Interviewer: The binder covers a patch of strands, loops and a little helix on the target, a phage protein.

The target sequence is MANEIVKNTESYILVQVNEKEEEAVLDNDFRGQFYPTNNVNIATKFDDLDKVKALASRLNSLNELNYEFGIISEKVTVKPVKLTTLLEYVEEATETDAE

The starting minibinder, 94 residues long, is SMTKAAVEDLMYLVHRVIAANGDVANHRLFKPLQNEYVVVRDAGADRAKLISIGERLLVIARRALRANGPNMSPADRRRYKAAYDRLERLLRQA

The two are predicted to dock like this:
Amino acid sequence: MANEIVKNTESYILVQVNEKEEEAVLDNDFRGQFYPTNNVNIATKFDDLDKVKALASRLNSLNELNYEFGIISEKVTVKPVKLTTLLEYVEEATETDAE
Amino acid sequence: SMTKAAVEDLMYLVHRVIAANGDVANHRLFKPLQNEYVVVRDAGADRAKLISIGERLLVIARRALRANGPNMSPADRRRYKAAYDRLERLLRQA
Repeated sequence: MANEIVKNTESYILVQVNEKEEEAVLDNDFRGQFYPTNNVNIATKFDDLDKVKALASRLNSLNELNYEFGIISEKVTVKPVKLTTLLEYVEEATETDAE
Repeated sequence: SMTKAAVEDLMYLVHRVIAANGDVANHRLFKPLQNEYVVVRDAGADRAKLISIGERLLVIARRALRANGPNMSPADRRRYKAAYDRLERLLRQA
């Protein structure tokens, strides 16, 4: 019998960080481009760490090239981030404590 | 096709509004439709499926405008409505 609601889940998202340490999560569009947003709930979620690492590496290579040639004026780094959701039943306090 | 271009133009504007406003409720409706569009587009953009996607996009676009319209500049709102009206006209002609 599988837990469907009260369980722990893991996924991965991409976080974009600029030189001022300002962060945004990334959400993909129908053309394969990524929109930064401040709402984690709408970030694109991945279930495969190797895929998200590879994607981050490719985005960083493009960002570095664009910065190097002056297409963008600010360095931006994309990092994989683990998103963990922990759901647990709340246990009642008991009087059986050794203290 | 003109219908495909109209779908894409509106889809871009709807996504931008949803993302900029962190609109989780409309994102939940929008994202599956966007994913379906990608599949349909990559399979050759069957006209019947494209029309179905367009009709559902109009529904989401109206919801997103209602929820987020007050936060939009007048110019952005005019562009959004123009893209909406164009797709609506093309779907009526289909």

How do they meet?

Designer: The patch combines acidic D27 and D29 with nonpolar surfaces on F30, Y35 and I42. The binder lays its first two helices across it, gathering several side chains around target F30. All structures and outcomes here are computed rather than measured.

Interviewer: Consider Q34E, in the binder's second helix. Does it raise, lower or preserve predicted binding?

Designer: It raises it, so this variant becomes the baseline, the best design so far, on which further substitutions are made. Like glutamine, glutamate rests against target D29 and F30 and hydrogen-bonds to the F30 backbone. Binder H27 and K31 actually lose some hydrogen bonding, so the contacts don't explain the gain.

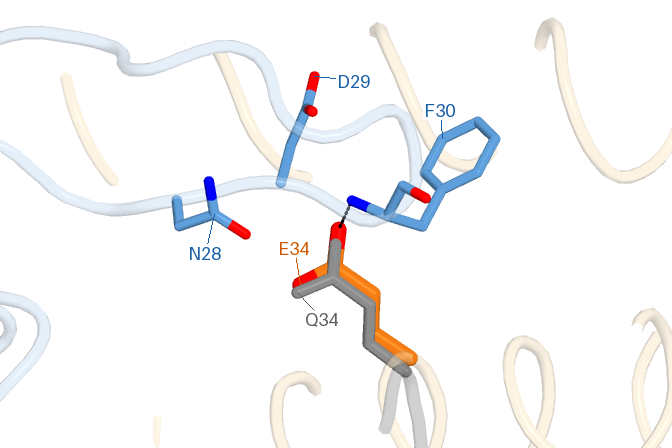
Q34E beside target N28, D29 and F30, with the old side chain gray, the new one orange and target residues blue. The close-ups each come from a single predicted structure, whose polar contacts are dashed; the discussion ignores those that don't recur across predictions.

Interviewer: What would you expect from Y37L, in the same helix?

Designer: Expect roughly unchanged binding; the baseline keeps tyrosine. Leucine also lies against target F30, suggesting this contact needs no aromatic ring, although polar contacts from binder K31 and E34 drop away.

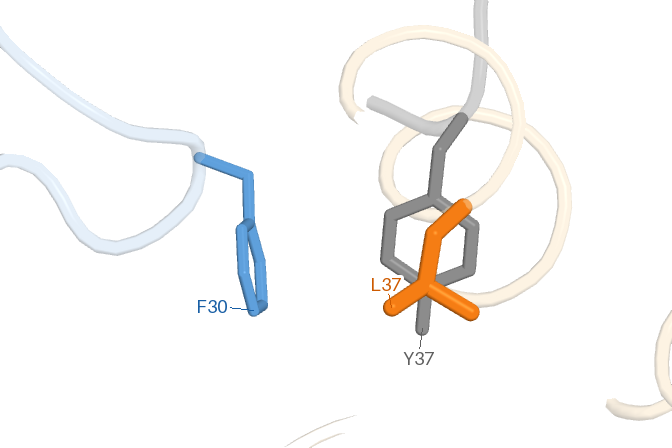
Y37L beside target F30.

Interviewer: True or false: with A20P, in the first helix, predicted binding falls below the baseline's.

Designer: True, so alanine stays. It has no lasting target contact, and proline only grazes target P36. Proline lacks the backbone NH used in helical hydrogen bonds and may distort this stretch.

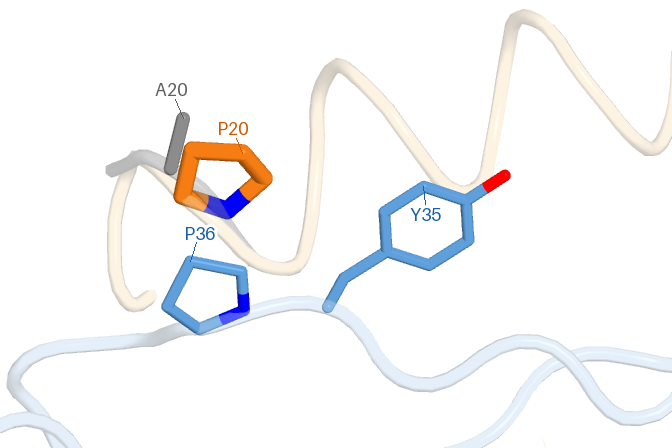
A20P beside target Y35 and P36.

Interviewer: Is the R41Q variant a stronger or weaker binder than the baseline?

Designer: Weaker, by prediction. Arginine reaches from the second helix to hydrogen-bond with the backbone of target F30, and glutamine, probably too short, makes no steady contact. Binder K31 also loses its salt bridge to target D27.

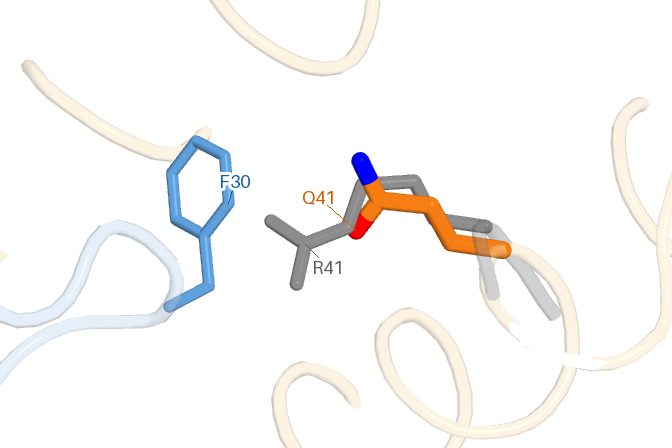
R41Q beside target F30.

Interviewer: If E34L were made, would you call the result stronger or weaker?

Designer: Far weaker in the prediction, with no reliable placement on the target. Leucine's side chain cannot replace glutamate's hydrogen bond to the target F30 backbone, which may be why.

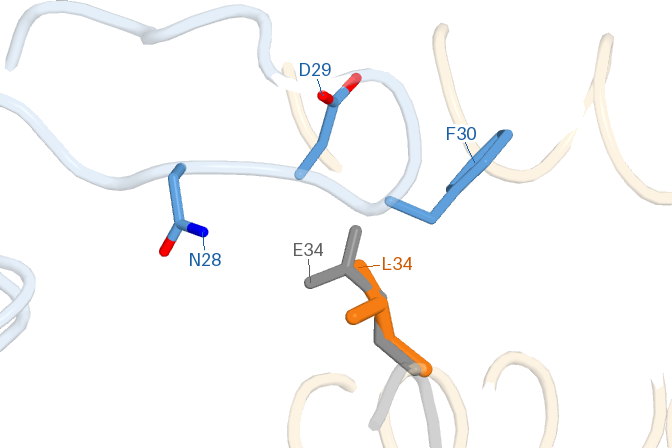
E34L beside target N28, D29 and F30.

Interviewer: Assess whether E8D, in the first helix, damages binding.

Designer: It does; predicted binding suffers. The shorter acid still touches target F30, but binder R16 leaves target Y35, and binder K31 loses its salt bridge to target D27. The cost may lie in those indirect changes.

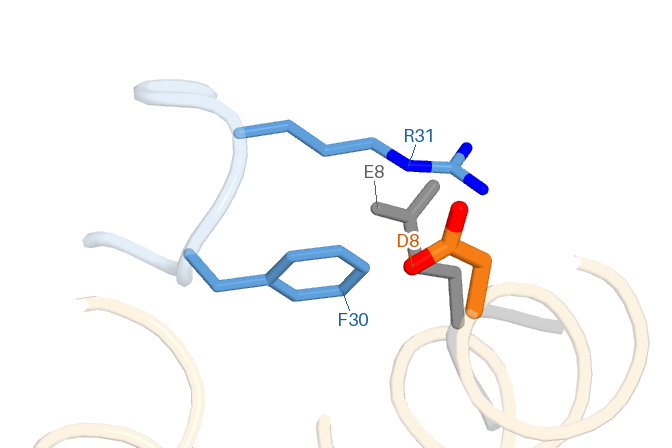
E8D beside target F30 and R31.

Interviewer: Consider R16W/E34N. Does it raise, lower or preserve binding?

Designer: It lowers predicted binding sharply, leaving the complex uncertain. Tryptophan replaces the arginine lying on target Y35, while asparagine may be too short to reach the target F30 backbone. Neither can be blamed alone.

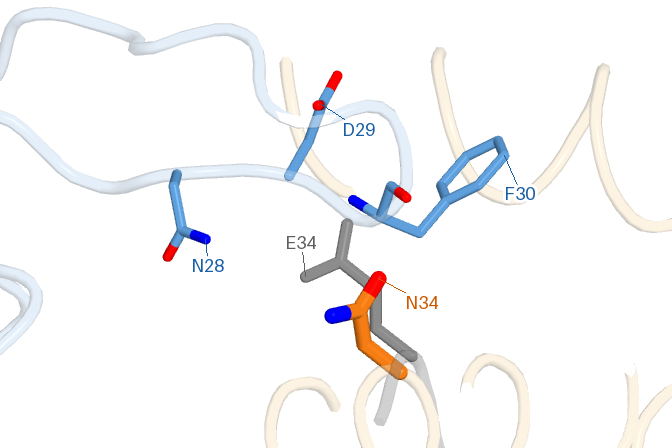
E34N beside target N28, D29 and F30.

Interviewer: What would you expect if H15R were applied?

Designer: Expect much weaker binding, with no convincing bound arrangement. This first-helix histidine hydrogen-bonds to target D27 and nestles against D29 and Y35. A positive charge might seem to suit those acids, but arginine's shape probably does not fit.

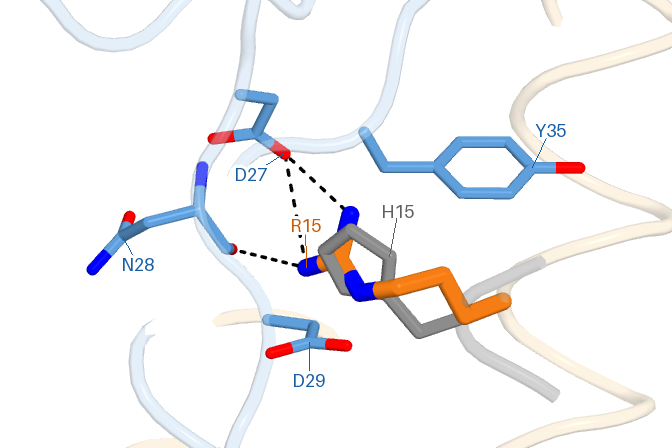
H15R beside target D27, N28, D29 and Y35.

Interviewer: True or false: with A20I/V24I, predicted binding falls below the baseline's.

Designer: True. Binder I20 merely brushes target P36. In the second helix, valine's packing against target I42 gives way to glancing contacts with N39, N41 and I42, and binder K31 loses its salt bridge. The added bulk seems to find no snug fit, though the two effects cannot be separated.

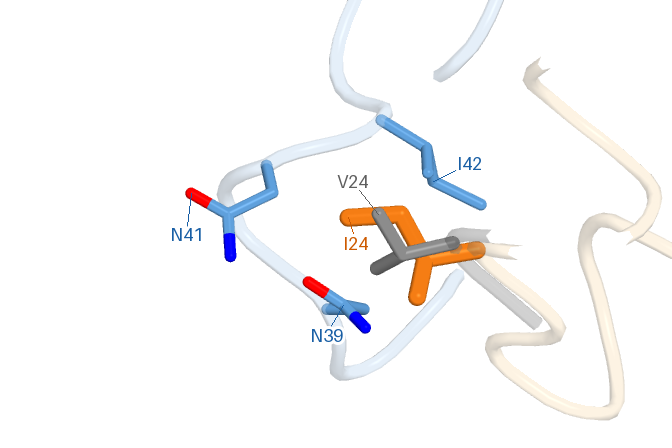
V24I beside target N39, N41 and I42.

Interviewer: Is the A19Q/R62E variant stronger or weaker than the baseline?

Designer: Stronger, as modelled, and both substitutions join Q34E in the baseline. Glutamine keeps alanine's backbone hydrogen bond to target T37 and adds bonds to the side chain and backbone of target D27. Binder position 62, in the third helix, has no steady target contact either way. Q19 is the likelier contributor, but no variant isolates it.

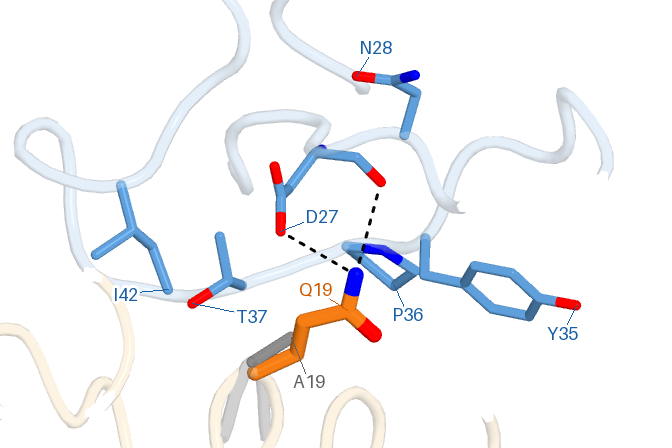
A19Q beside target D27, Y35, T37 and neighbouring residues.

Interviewer: If V24E were made, would you call the result stronger or weaker?

Designer: Stronger in the prediction, and it is carried forward. Glutamate preserves valine's packing against target N41 and I42 while adding a hydrogen bond to N41. That polar tip plausibly accounts for the gain, even though binder K31 loses its salt bridge to target D27.

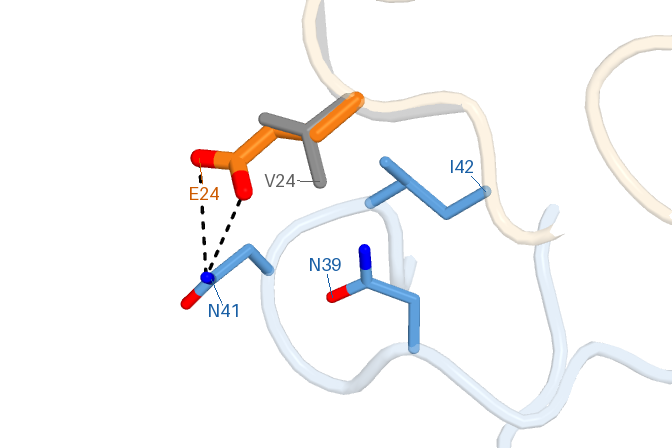
V24E beside target N39, N41 and I42.

Interviewer: Assess whether H27W/R41W damages binding.

Designer: It does; predicted binding suffers badly, and the binder has no dependable placement. In the baseline, these second-helix residues hydrogen-bond to target D27 and the F30 backbone, respectively. Bulky tryptophans could disrupt either site or both.

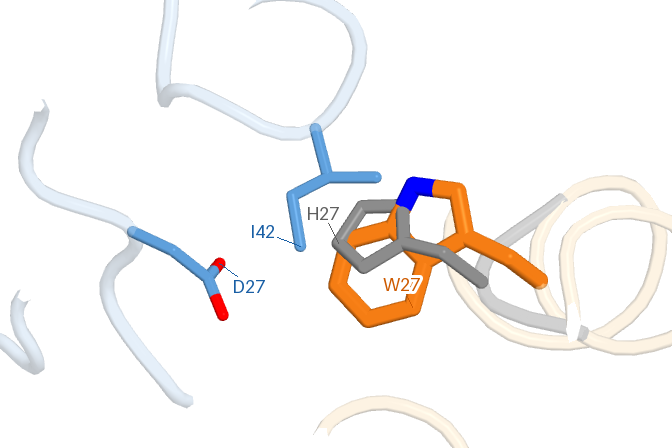
H27W beside target D27 and I42.

Interviewer: Consider E34R. Does it raise, lower or preserve predicted binding?

Designer: It lowers it. Arginine still touches target F30, but its hydrogen bond goes to the backbone of target N28, which binder K31 releases. Even beside the acidic target D29, geometry appears to matter more than complementary charge.

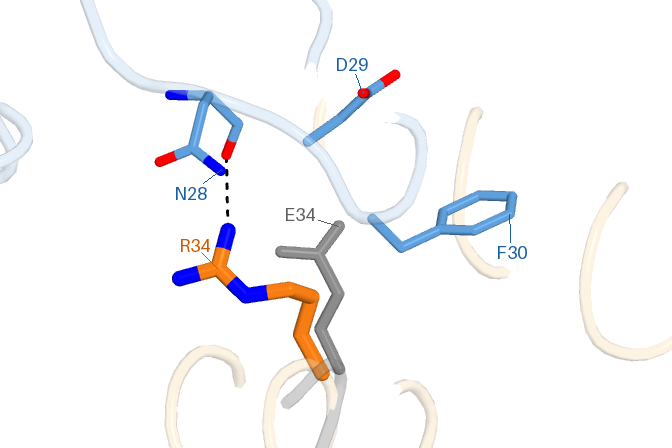
E34R beside target N28, D29 and F30.

Interviewer: What would you expect from E34Y?

Designer: Expect far weaker binding. No trustworthy complex emerges, so I can only infer that a rigid ring fits poorly where glutamate meets target D29 and the F30 backbone.

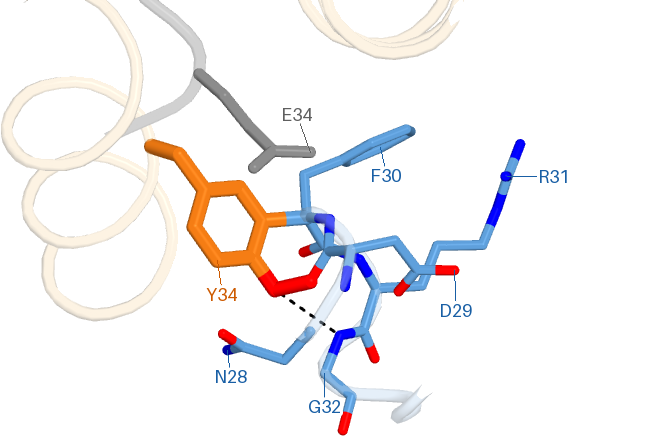
E34Y beside target N28, D29, F30, R31 and G32.

Interviewer: True or false: with E8P, predicted binding falls below the baseline's.

Designer: False; it is predicted to bind about as well, and the baseline keeps glutamate. Proline retains contact with target F30 but gives up the salt bridge that E8 now makes with target R31. That bridge seems dispensable, though the local contacts don't explain why proline is tolerated where aspartate is not.

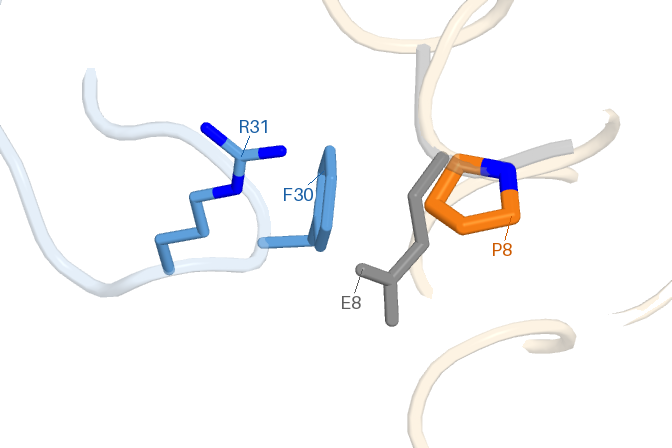
E8P beside target F30 and R31.

Interviewer: Is the R16I variant stronger or weaker than the baseline?

Designer: Much weaker, by prediction. In this baseline, the first-helix arginine forms a salt bridge with target D29 and leans on Y35; isoleucine keeps only the latter contact. Binder H15, Q19 and H27 also lose hydrogen bonds to target D27, which the restored salt bridge from binder K31 apparently cannot offset.

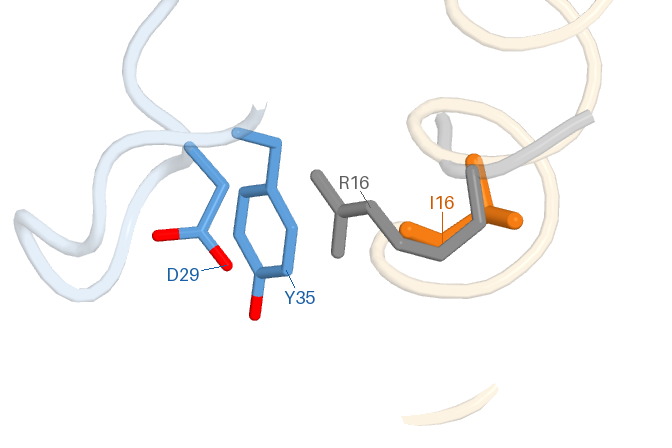
R16I beside target D29 and Y35.

Interviewer: If R16Y were made, would you call the result stronger or weaker?

Designer: Far weaker, as modelled. Tyrosine holds neither target D29 nor Y35, and the same bonds to target D27 vanish, although other binder residues settle against target Y35 and T37. Arginine seems to support the surrounding polar network.

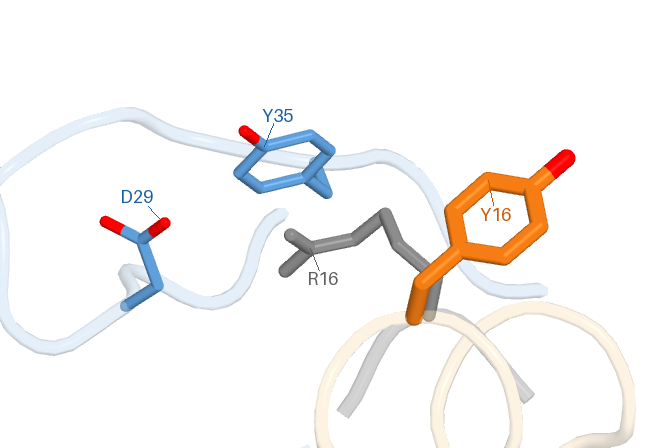
R16Y beside target D29 and Y35.

Interviewer: Assess whether G22Y/E24T damages binding.

Designer: It does; predicted binding drops steeply, with no clear docking position. The binder's loop glycine bonds through its backbone to target N39, perhaps in a conformation that tyrosine disfavors. Threonine may also fall short of target N41. Either could be responsible.

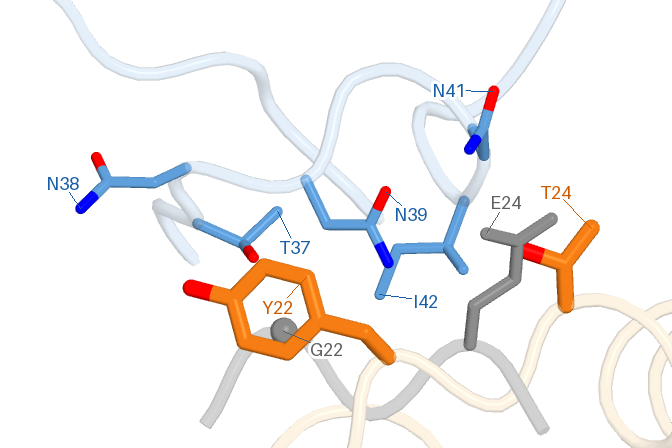
G22Y/E24T beside target T37, N38, N39, N41 and I42.

Interviewer: Consider H15Y. Does it raise, lower or preserve binding?

Designer: It lowers predicted binding greatly. Tyrosine keeps histidine's contacts with target D27 and D29 and adds the D27 backbone, N28 and Y35. However, binder Q19 trades its hydrogen bonds to target D27 for the P36 backbone, and binder E24 leaves target I42 for N39. The larger ring may gain contacts at its neighbours' expense.

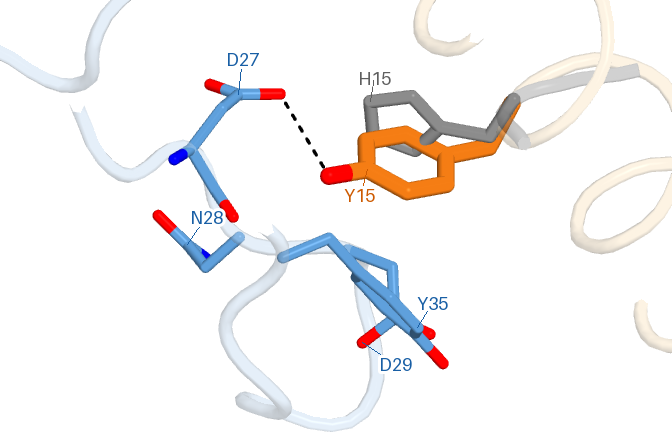
H15Y beside target D27, N28, D29 and Y35.

Interviewer: Which design comes out best overall?

Designer: The A19Q/V24E/Q34E/R62E variant, predicted to bind far better than the starting design, with a confidently modelled interface.

Its sequence is SMTKAAVEDLMYLVHRVIQANGDEANHRLFKPLENEYVVVRDAGADRAKLISIGERLLVIAERALRANGPNMSPADRRRYKAAYDRLERLLRQA

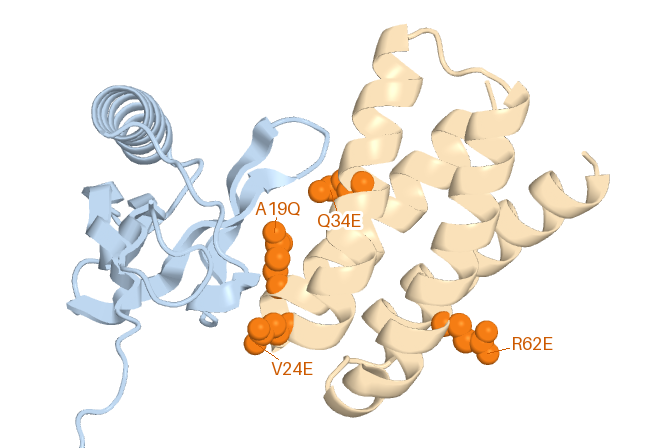
The final complex, with the target pale blue, the binder pale orange and the A19Q/V24E/Q34E/R62E side chains as orange spheres.

Interviewer: What does this target want from a binder?

Designer: The predictions favor a closely fitted polar network, with binder H15, Q19 and H27 hydrogen-bonding to target D27, and binder R16 pairing with target D29. Around target F30, they favor nonpolar packing from binder M11, Y37 and V38, with the long polar side chains of E34 and R41 reaching its backbone. At the other end, binder G22 meets target N39, and glutamate at binder position 24 combines packing on target I42 with a hydrogen bond to N41.

In the binder, they tolerate leucine at 37 and proline at 8, but disfavor aspartate at 8, proline at 20 and glutamine at 41. Above all, they argue against larger side chains at 15 and against hydrophobic or aromatic replacements at 16 and 34.